# Helical recognition of a YlbF family regulator

A glycine set among bulky side chains is the most distinctive residue of this site on the target, a YlbF family regulator from Eubacteriales. The starting design, an 87-residue minibinder with three helices, lays a phenylalanine against it. All structures and binding changes described here are computed, not measured.

Target sequence: MNPYDLAHQLAHALAQSDEYQQFQALKERINADENAKKMVDAYKKEQFKMQAAVLSGKPADPELMENLKRMGLVMQYNQDISAYLMAEYRMNQLMSDIFKILGDAVQIDLGFLENQEG

Starting binder: MDLIERYRETFRSALKIAGGSLALAAKAWAIASDMVNYQIFMLLADDDDDDDDDSDDEVDEEVEELFDVLRELAKLFREYLRRRRRQ

Backbone model:
Amino acid sequence: MNPYDLAHQLAHALAQSDEYQQFQALKERINADENAKKMVDAYKKEQFKMQAAVLSGKPADPELMENLKRMGLVMQYNQDISAYLMAEYRMNQLMSDIFKILGDAVQIDLGFLENQEG
Amino acid sequence: MDLIERYRETFRSALKIAGGSLALAAKAWAIASDMVNYQIFMLLADDDDDDDDDSDDEVDEEVEELFDVLRELAKLFREYLRRRRRQ
Repeated sequence: MNPYDLAHQLAHALAQSDEYQQFQALKERINADENAKKMVDAYKKEQFKMQAAVLSGKPADPELMENLKRMGLVMQYNQDISAYLMAEYRMNQLMSDIFKILGDAVQIDLGFLENQEG
Repeated sequence: MDLIERYRETFRSALKIAGGSLALAAKAWAIASDMVNYQIFMLLADDDDDDDDDSDDEVDEEVEELFDVLRELAKLFREYLRRRRRQ
């Protein structure tokens, strides 16, 4: 069986999945609501700052944590935002599971990852 | 079960698939870190439903475990980036 044909079939199945369709529908709903879009964009910006700090090896900035908590409290009462964030999580989990399946099935040994791991 | 180890193994597998592609590795990081961040969001958003203000002064052990996961994933990604630059 041709791996490229199966990869295209997988891509098609992902595009038709409940996870992807729910995520896209909710994303469109958020983007059509100016206030909801602003809240999600601001929240994602703060999350990006936290991710950048953690990647740099720095401890989490307490002010950044407080901002995320404040935004989370307001956002959880918006049903479309809560559903959007959950749909995004489910889509990310589906992608993560597929990466795991592929990685487990094929022993792609990248020397710089394997030889330098302690 | 060790939550840190589950996330580490999954992210390590994604980095192997990404290989030398920084763009794919960055997407793998975004996916893994966003999943952890959503779990933190759920805990923090539900944590302060009452009117009592003195119970919010301490991050619970579940949130701290999730931050430990983020730090471990970041260590893996920094090591990937460091090793990639030495190529």

Each variant is built on the reference, the best design up to that point, and compared with it. Edited residues always belong to the binder.

## 1. F41D/R83F

F41, on helix 2, lies against target Y43, G72, Q76 and L85, while R83, on helix 3, meets target F112. The computed result for F41D/R83F is unaltered binding.

D41 hydrogen-bonds to target Y43 and Q47, and F83 stays against F112. The polar bonds may compensate for the lost ring packing. The starting design remains the reference.

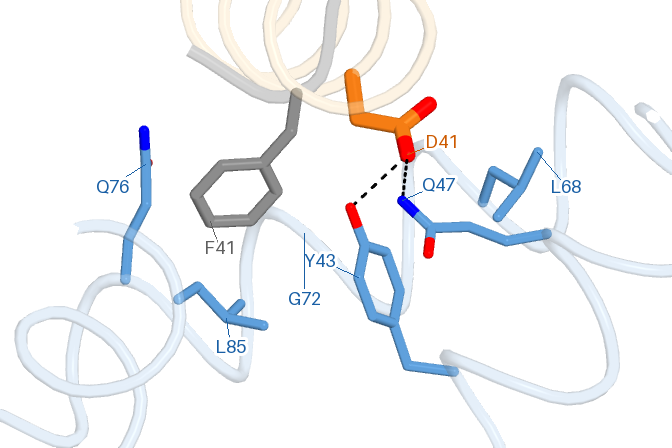
F41D near target Y43, Q47, G72 and L85, with the old side chain gray, the new one orange and target residues blue. The close-ups each come from a single predicted structure, whose polar contacts are dashed; the text counts only contacts that most of the models share.

## 2. D34N/M35F/Q39Y

On helix 2, D34 hydrogen-bonds to target Q51 near the like-charged E88, M35 rests on target Y89, N92 and Q93, and Q39 grazes Y89. This variant is predicted to engage the target less strongly than the reference does.

N34 bonds to target E88 and N92 instead, F35 also reaches target S96, and Y39 bonds to Y89. These added contacts do not explain the loss, and the edits are dropped.

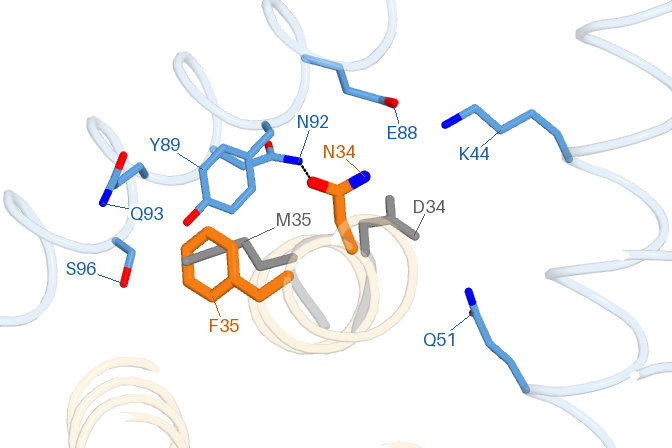
M35F and D34N with target Q51, E88, Y89, N92 and S96.

## 3. I31L/L44T

On helix 2, I31 sits against target N92 and F99, and L44 brushes target L73. When binding is modelled for I31L/L44T, the result is a loss relative to the reference.

L31 adds target M95 and T44 meets target K69, while binder I17 leaves target G103. Altered branching at 31 or a smaller nonpolar surface at 44 could be responsible.

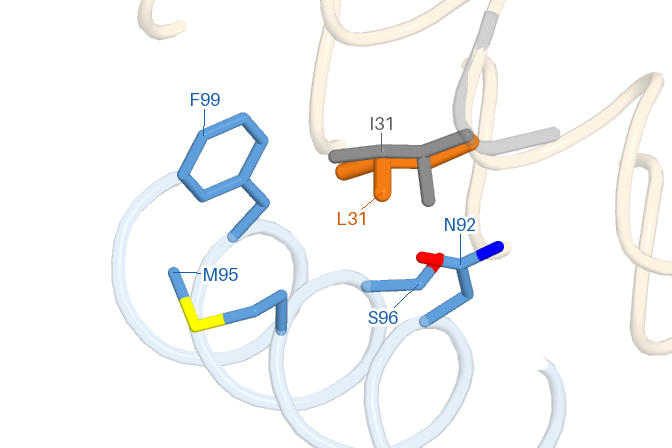
I31L beside target N92, M95 and F99.

## 4. L15Y/M35L

L15, on helix 1, skims target L110 and L113, and M35 covers target Y89, N92 and Q93. Against the reference, L15Y/M35L is predicted to be equivalent.

Y15 makes no lasting contact, and L35 keeps the methionine's partners, suggesting that either aliphatic chain suits this patch. Neither edit is kept.

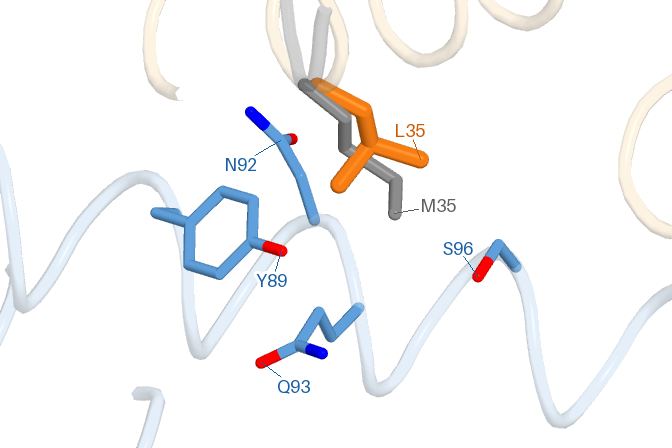
M35L against target Y89, N92 and Q93.

## 5. W29Y/Y38F

On helix 2, W29 leans on target L55, and Y38 on target L85, M86 and Y89. In this variant, the binder's modelled hold on the target is unchanged.

Both new rings retain those partners, although binder D34 loses its bond to target Q51. Ring packing probably matters more at 38 than the hydroxyl does. The reference stands.

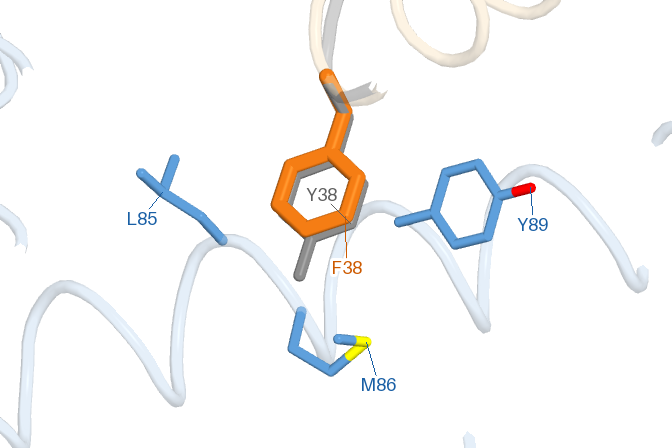
Y38F among target L85, M86 and Y89.

## 6. T10I/D56K

T10, on helix 1, touches target S96, whereas D56, on helix 3, has no stable partner on the target. With T10I/D56K, predicted binding holds steady.

I10 still meets S96, and K56 stays out of contact, consistent with a tie. A new salt bridge from binder D47 to target K69 brings no evident benefit, and the edits are set aside.

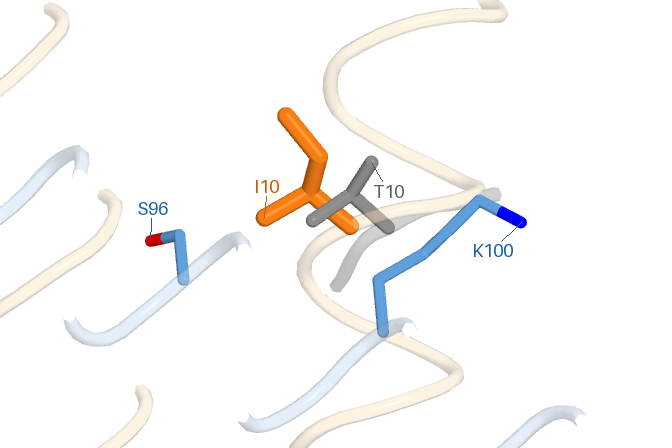
T10I near target S96 and K100.

## 7. D56G/L70F/R78P

Along helix 3, D56 lies outside the interface and L70 grazes target V54. R78 rests on target L55 and hydrogen-bonds to the backbone of V54 and L55. Computation gives weaker binding for D56G/L70F/R78P.

F70 meets target M50 and Q51, P78 disengages, and binder S33 and D34 lose their bonds to Q51. The ring may crowd that glutamine, or proline and glycine may unsettle the helix; the effects cannot be separated.

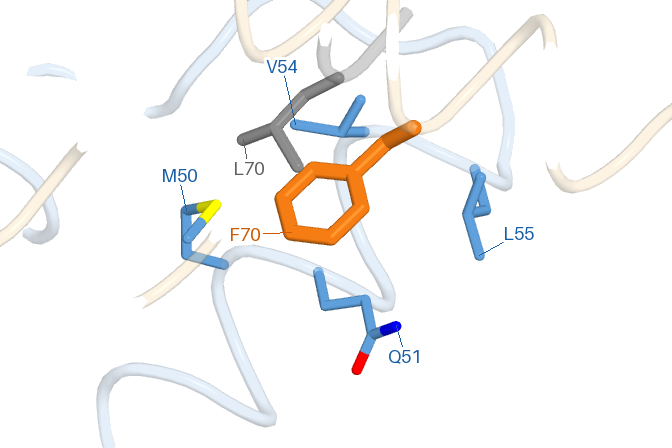
L70F beside target M50, Q51 and V54.

## 8. L15F/R83Q

L15 lies at the fringe of target L110 and L113, and R83 rests on target F112. The L15F/R83Q binder is expected to engage the target less strongly than the reference does.

F15 remains marginal, Q83 keeps F112, and binder K16 gains a backbone bond to target I108. Nothing in these contacts accounts for the decline.

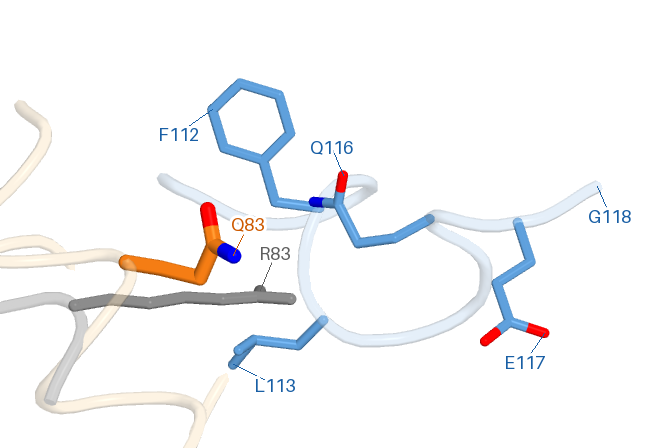
R83Q near target F112, L113 and Q116.

## 9. K16R/W29Y/Y38F

K16, on helix 1, forms a salt bridge with target E114. W29 contacts target L55, and Y38 target L85, M86 and Y89. Modelled binding for this variant comes out at parity with the reference.

R16 bridges to target D104 instead, lies along Q107 and bonds backbone to backbone with I108. Since the ring edits alone also tie in variant 5, arginine seems to exchange one anchorage for a comparable one. Nothing is carried forward.

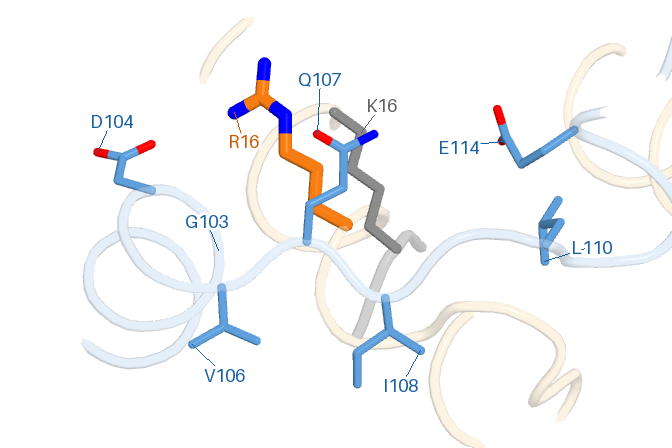
K16R with target D104, Q107, I108 and E114.

## 10. T10E/A14G/D56P

On helix 1, T10 meets target S96 and A14 meets target F99; D56 is unengaged. Set beside the reference, T10E/A14G/D56P is computed to be equivalent.

E10 hydrogen-bonds to S96 and touches target K100, but approaches the like-charged target D97, which now pairs with binder R6. G14 scarcely reaches F99. Gains and losses may cancel, and the reference stays.

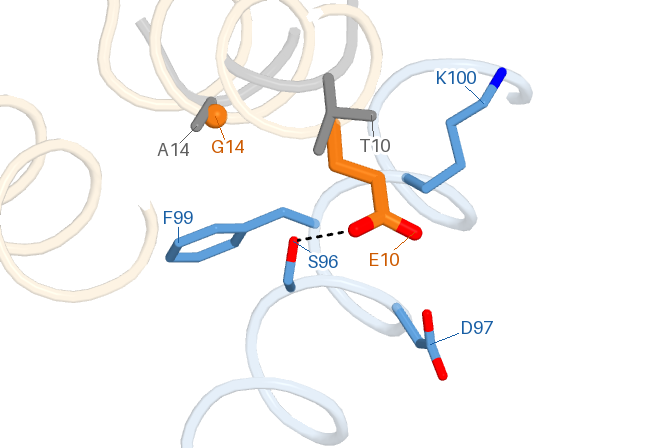
T10E and A14G facing target S96, D97, F99 and K100.

## 11. K16P/R78G

K16 pairs with target E114, and R78 bonds to the target backbone at V54 and L55. In the K16P/R78G variant, the predicted hold on the target is unchanged.

P16 touches target L110, and G78 only skims L55. The lost polar links appear dispensable, or are offset by gains such as binder L44 meeting target L68. The edits are not adopted.

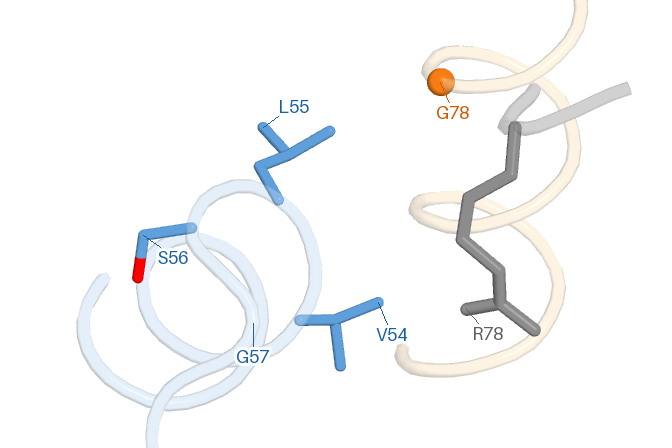
R78G beside target V54, L55 and G57.

## 12. L15K/F41M/R71H

F41 fits among target Y43, G72, Q76 and L85. L15 lightly touches target L110 and L113, as R71 on helix 3 does target V54. With L15K/F41M/R71H, predicted binding weakens.

M41 keeps the ring's partners except Q76, K15 loses contact, and H71 settles on V54. Methionine may replace the ring imperfectly without offering aspartate's hydrogen bonds, though the other edits could contribute.

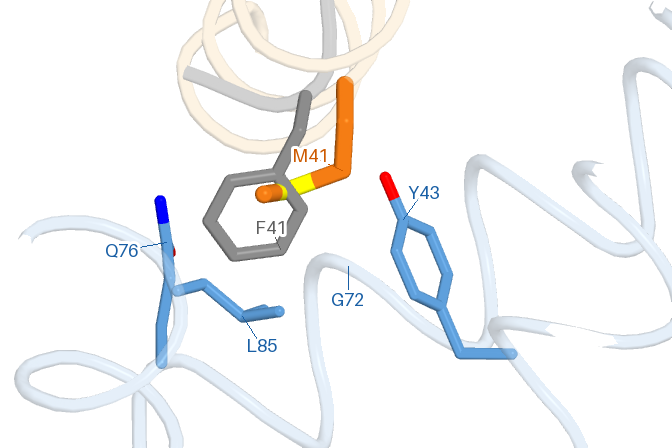
F41M among target Y43, G72, Q76 and L85.

## 13. D48A/R83E

D48, on helix 2, lies against target L73, and R83 against target F112. Binding computed for D48A/R83E is unaltered.

A48 keeps L73, while E83 makes no persistent contact. Neither original charge seems essential here, and the reference is retained.

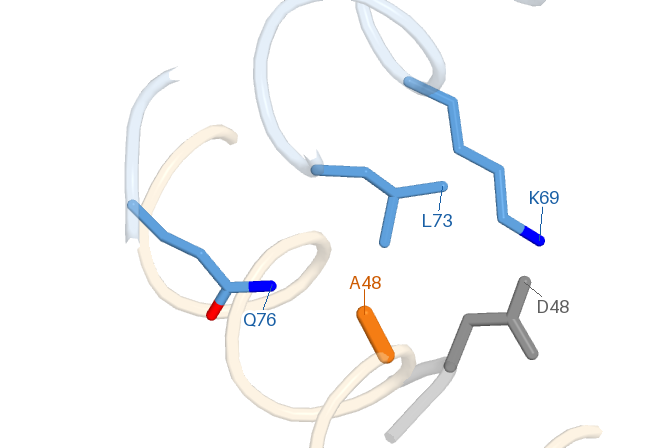
D48A near target K69, L73 and Q76.

## 14. W29Y/A45I

W29 rests on target L55, and A45, further along helix 2, touches target Q76. This variant is predicted to engage the target more strongly than the reference does.

Y29 keeps L55 and hydrogen-bonds to target Q51, while I45 spreads across target G72, L73 and Q76. Isoleucine plausibly fills room beside the glycine that alanine cannot reach. The earlier ties containing W29Y point toward A45I, but they also include Y38F, so the credit is uncertain. Both edits enter the new reference.

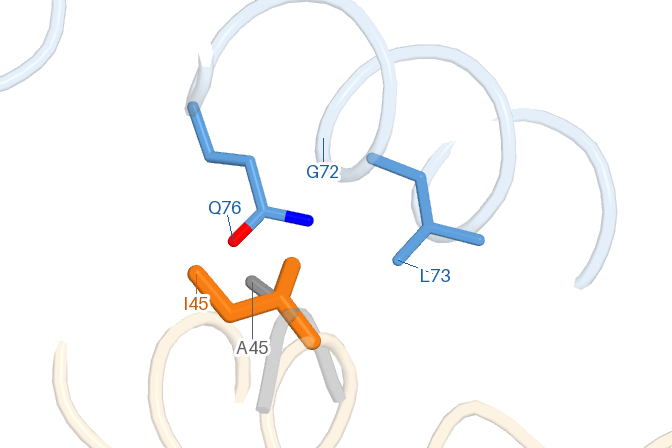
A45I against target G72, L73 and Q76.

## 15. K16R/I17F/N37F

In the new reference, K16 touches target G103, Q107 and D109 and shares a backbone bond with I108. I17 lies on target L102 and G103, and N37, on helix 2, meets target Q47 and bonds to Q51. When binding is modelled for this variant, the result is a gain over the reference.

R16 forms a salt bridge with target D104, F17 keeps the isoleucine's partners, and F37 nestles among target Y43, E46, Q47, M50 and L68. Binder S13 also gains bonds to the target backbone at K100 and D104. Filling a largely nonpolar hollow with F37 is a likely contribution, though no variant isolates it. All three edits are carried forward.

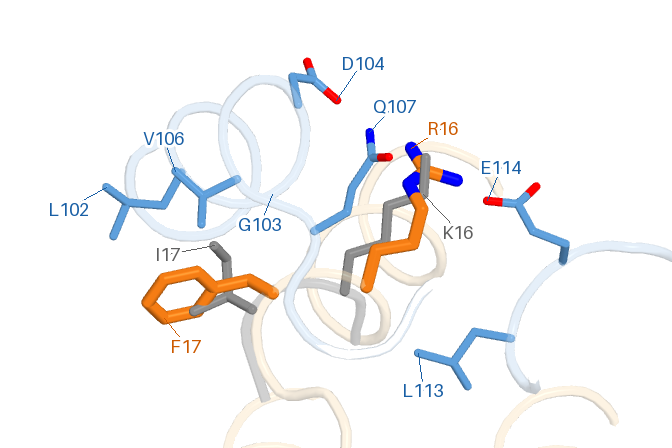
K16R and I17F with target L102, G103, D104 and Q107.

## 16. D49N/F67Y

D49, on helix 2, brushes target Y77, and F67, on helix 3, lies against target M50 and M65. Compared with the updated reference, D49N/F67Y is equivalent in predicted binding.

Y67 additionally reaches target V54 and A60, while N49 remains peripheral. Either ring apparently satisfies the target's methionines, and the edits are left behind.

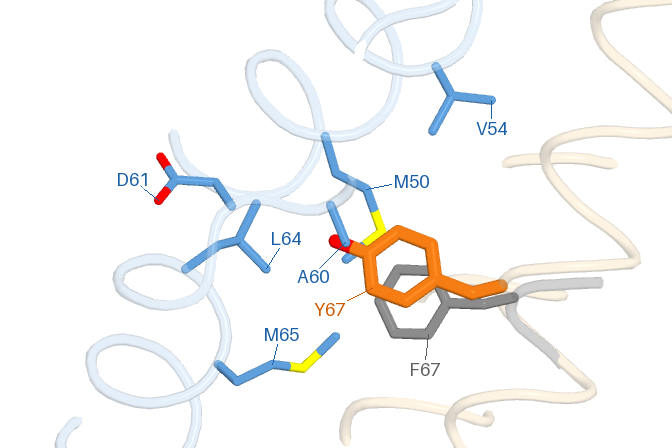
F67Y among target M50, V54, A60 and M65.

## 17. S33V/V63I/R83E

S33, on helix 2, hydrogen-bonds to target Q51, and V63, on helix 3, grazes target M65. R83 now both touches target F112 and bonds to its backbone. In this variant, the binder's computed hold is unchanged.

V33 and E83 keep their partners without hydrogen bonds, I63 stays marginal, and binder D34 loses its bonds to target Q47 and Q51. Such bonds may yield little net benefit because water competes for them. The reference stands.

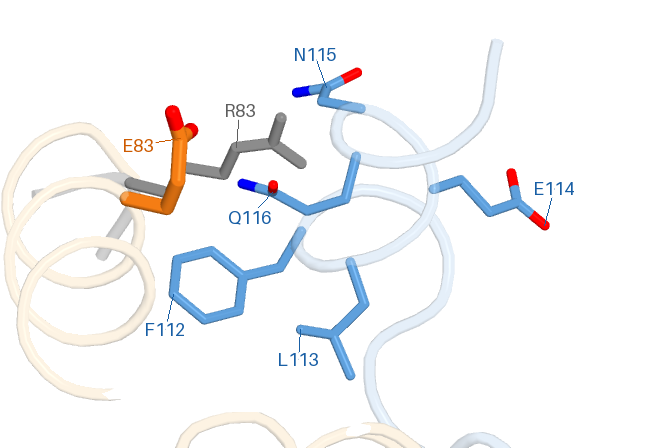
R83E near target F112, L113 and E114.

## 18. S13E/K27Y/F41M

S13, on helix 1, hydrogen-bonds to target K100 and D104. On helix 2, K27 skims target F99, and F41 now contacts target Y43, L68, G72 and L85. With S13E/K27Y/F41M, binding is predicted to weaken.

E13 loses the serine's bonds and brings negative charge close to D104, Y27 rests on F99, and M41 gives up G72 and L85. Repulsion and reduced packing are both plausible causes.

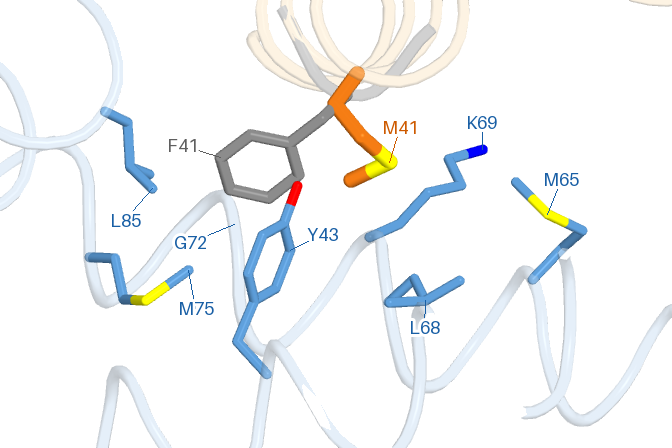
F41M with target Y43, L68, G72 and L85.

## The resulting interface

The best design overall is variant 15, which carries K16R/I17F/W29Y/N37F/A45I. It is predicted to bind better than the start, and its interface is modelled with confidence.

Final binder: MDLIERYRETFRSALRFAGGSLALAAKAYAIASDMVFYQIFMLLIDDDDDDDDDSDDEVDEEVEELFDVLRELAKLFREYLRRRRRQ

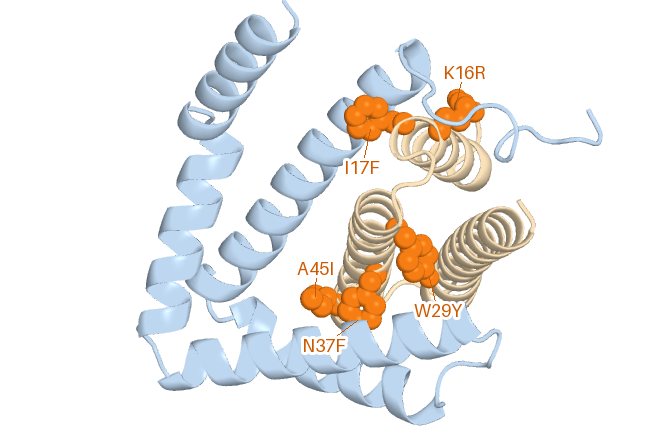
The whole final complex, with the target pale blue, the binder pale orange and side chains that differ from the start as orange spheres.

The predictions favor broad nonpolar coverage along binder helix 2. That means an aromatic ring at 37 against target Y43, M50 and L68, a branched chain at 45 beside target G72, and rings at 29 and 38 facing target L55 and Y89, respectively. Isoleucine at 31, methionine or leucine at 35 and phenylalanine at 41 complete this face, although a hydrogen-bonding aspartate at 41 is tolerated in one variant.

On helix 1, the favored combination places serine at 13 and arginine at 16 by target D104, and phenylalanine at 17 over target L102 and G103. Helix 3 offers a ring at 67 to target M50 and M65, while its arginines at 78 and 83 appear replaceable.

The predictions argue for caution with methionine at 41, an acid at 13, and a bulky 70 combined with proline at 78, although each appears only alongside other edits. Extra hydrogen bonds and salt bridges are unreliable guides on their own: both predicted gains include a larger hydrophobic side chain on helix 2 that reaches more of the target's surface.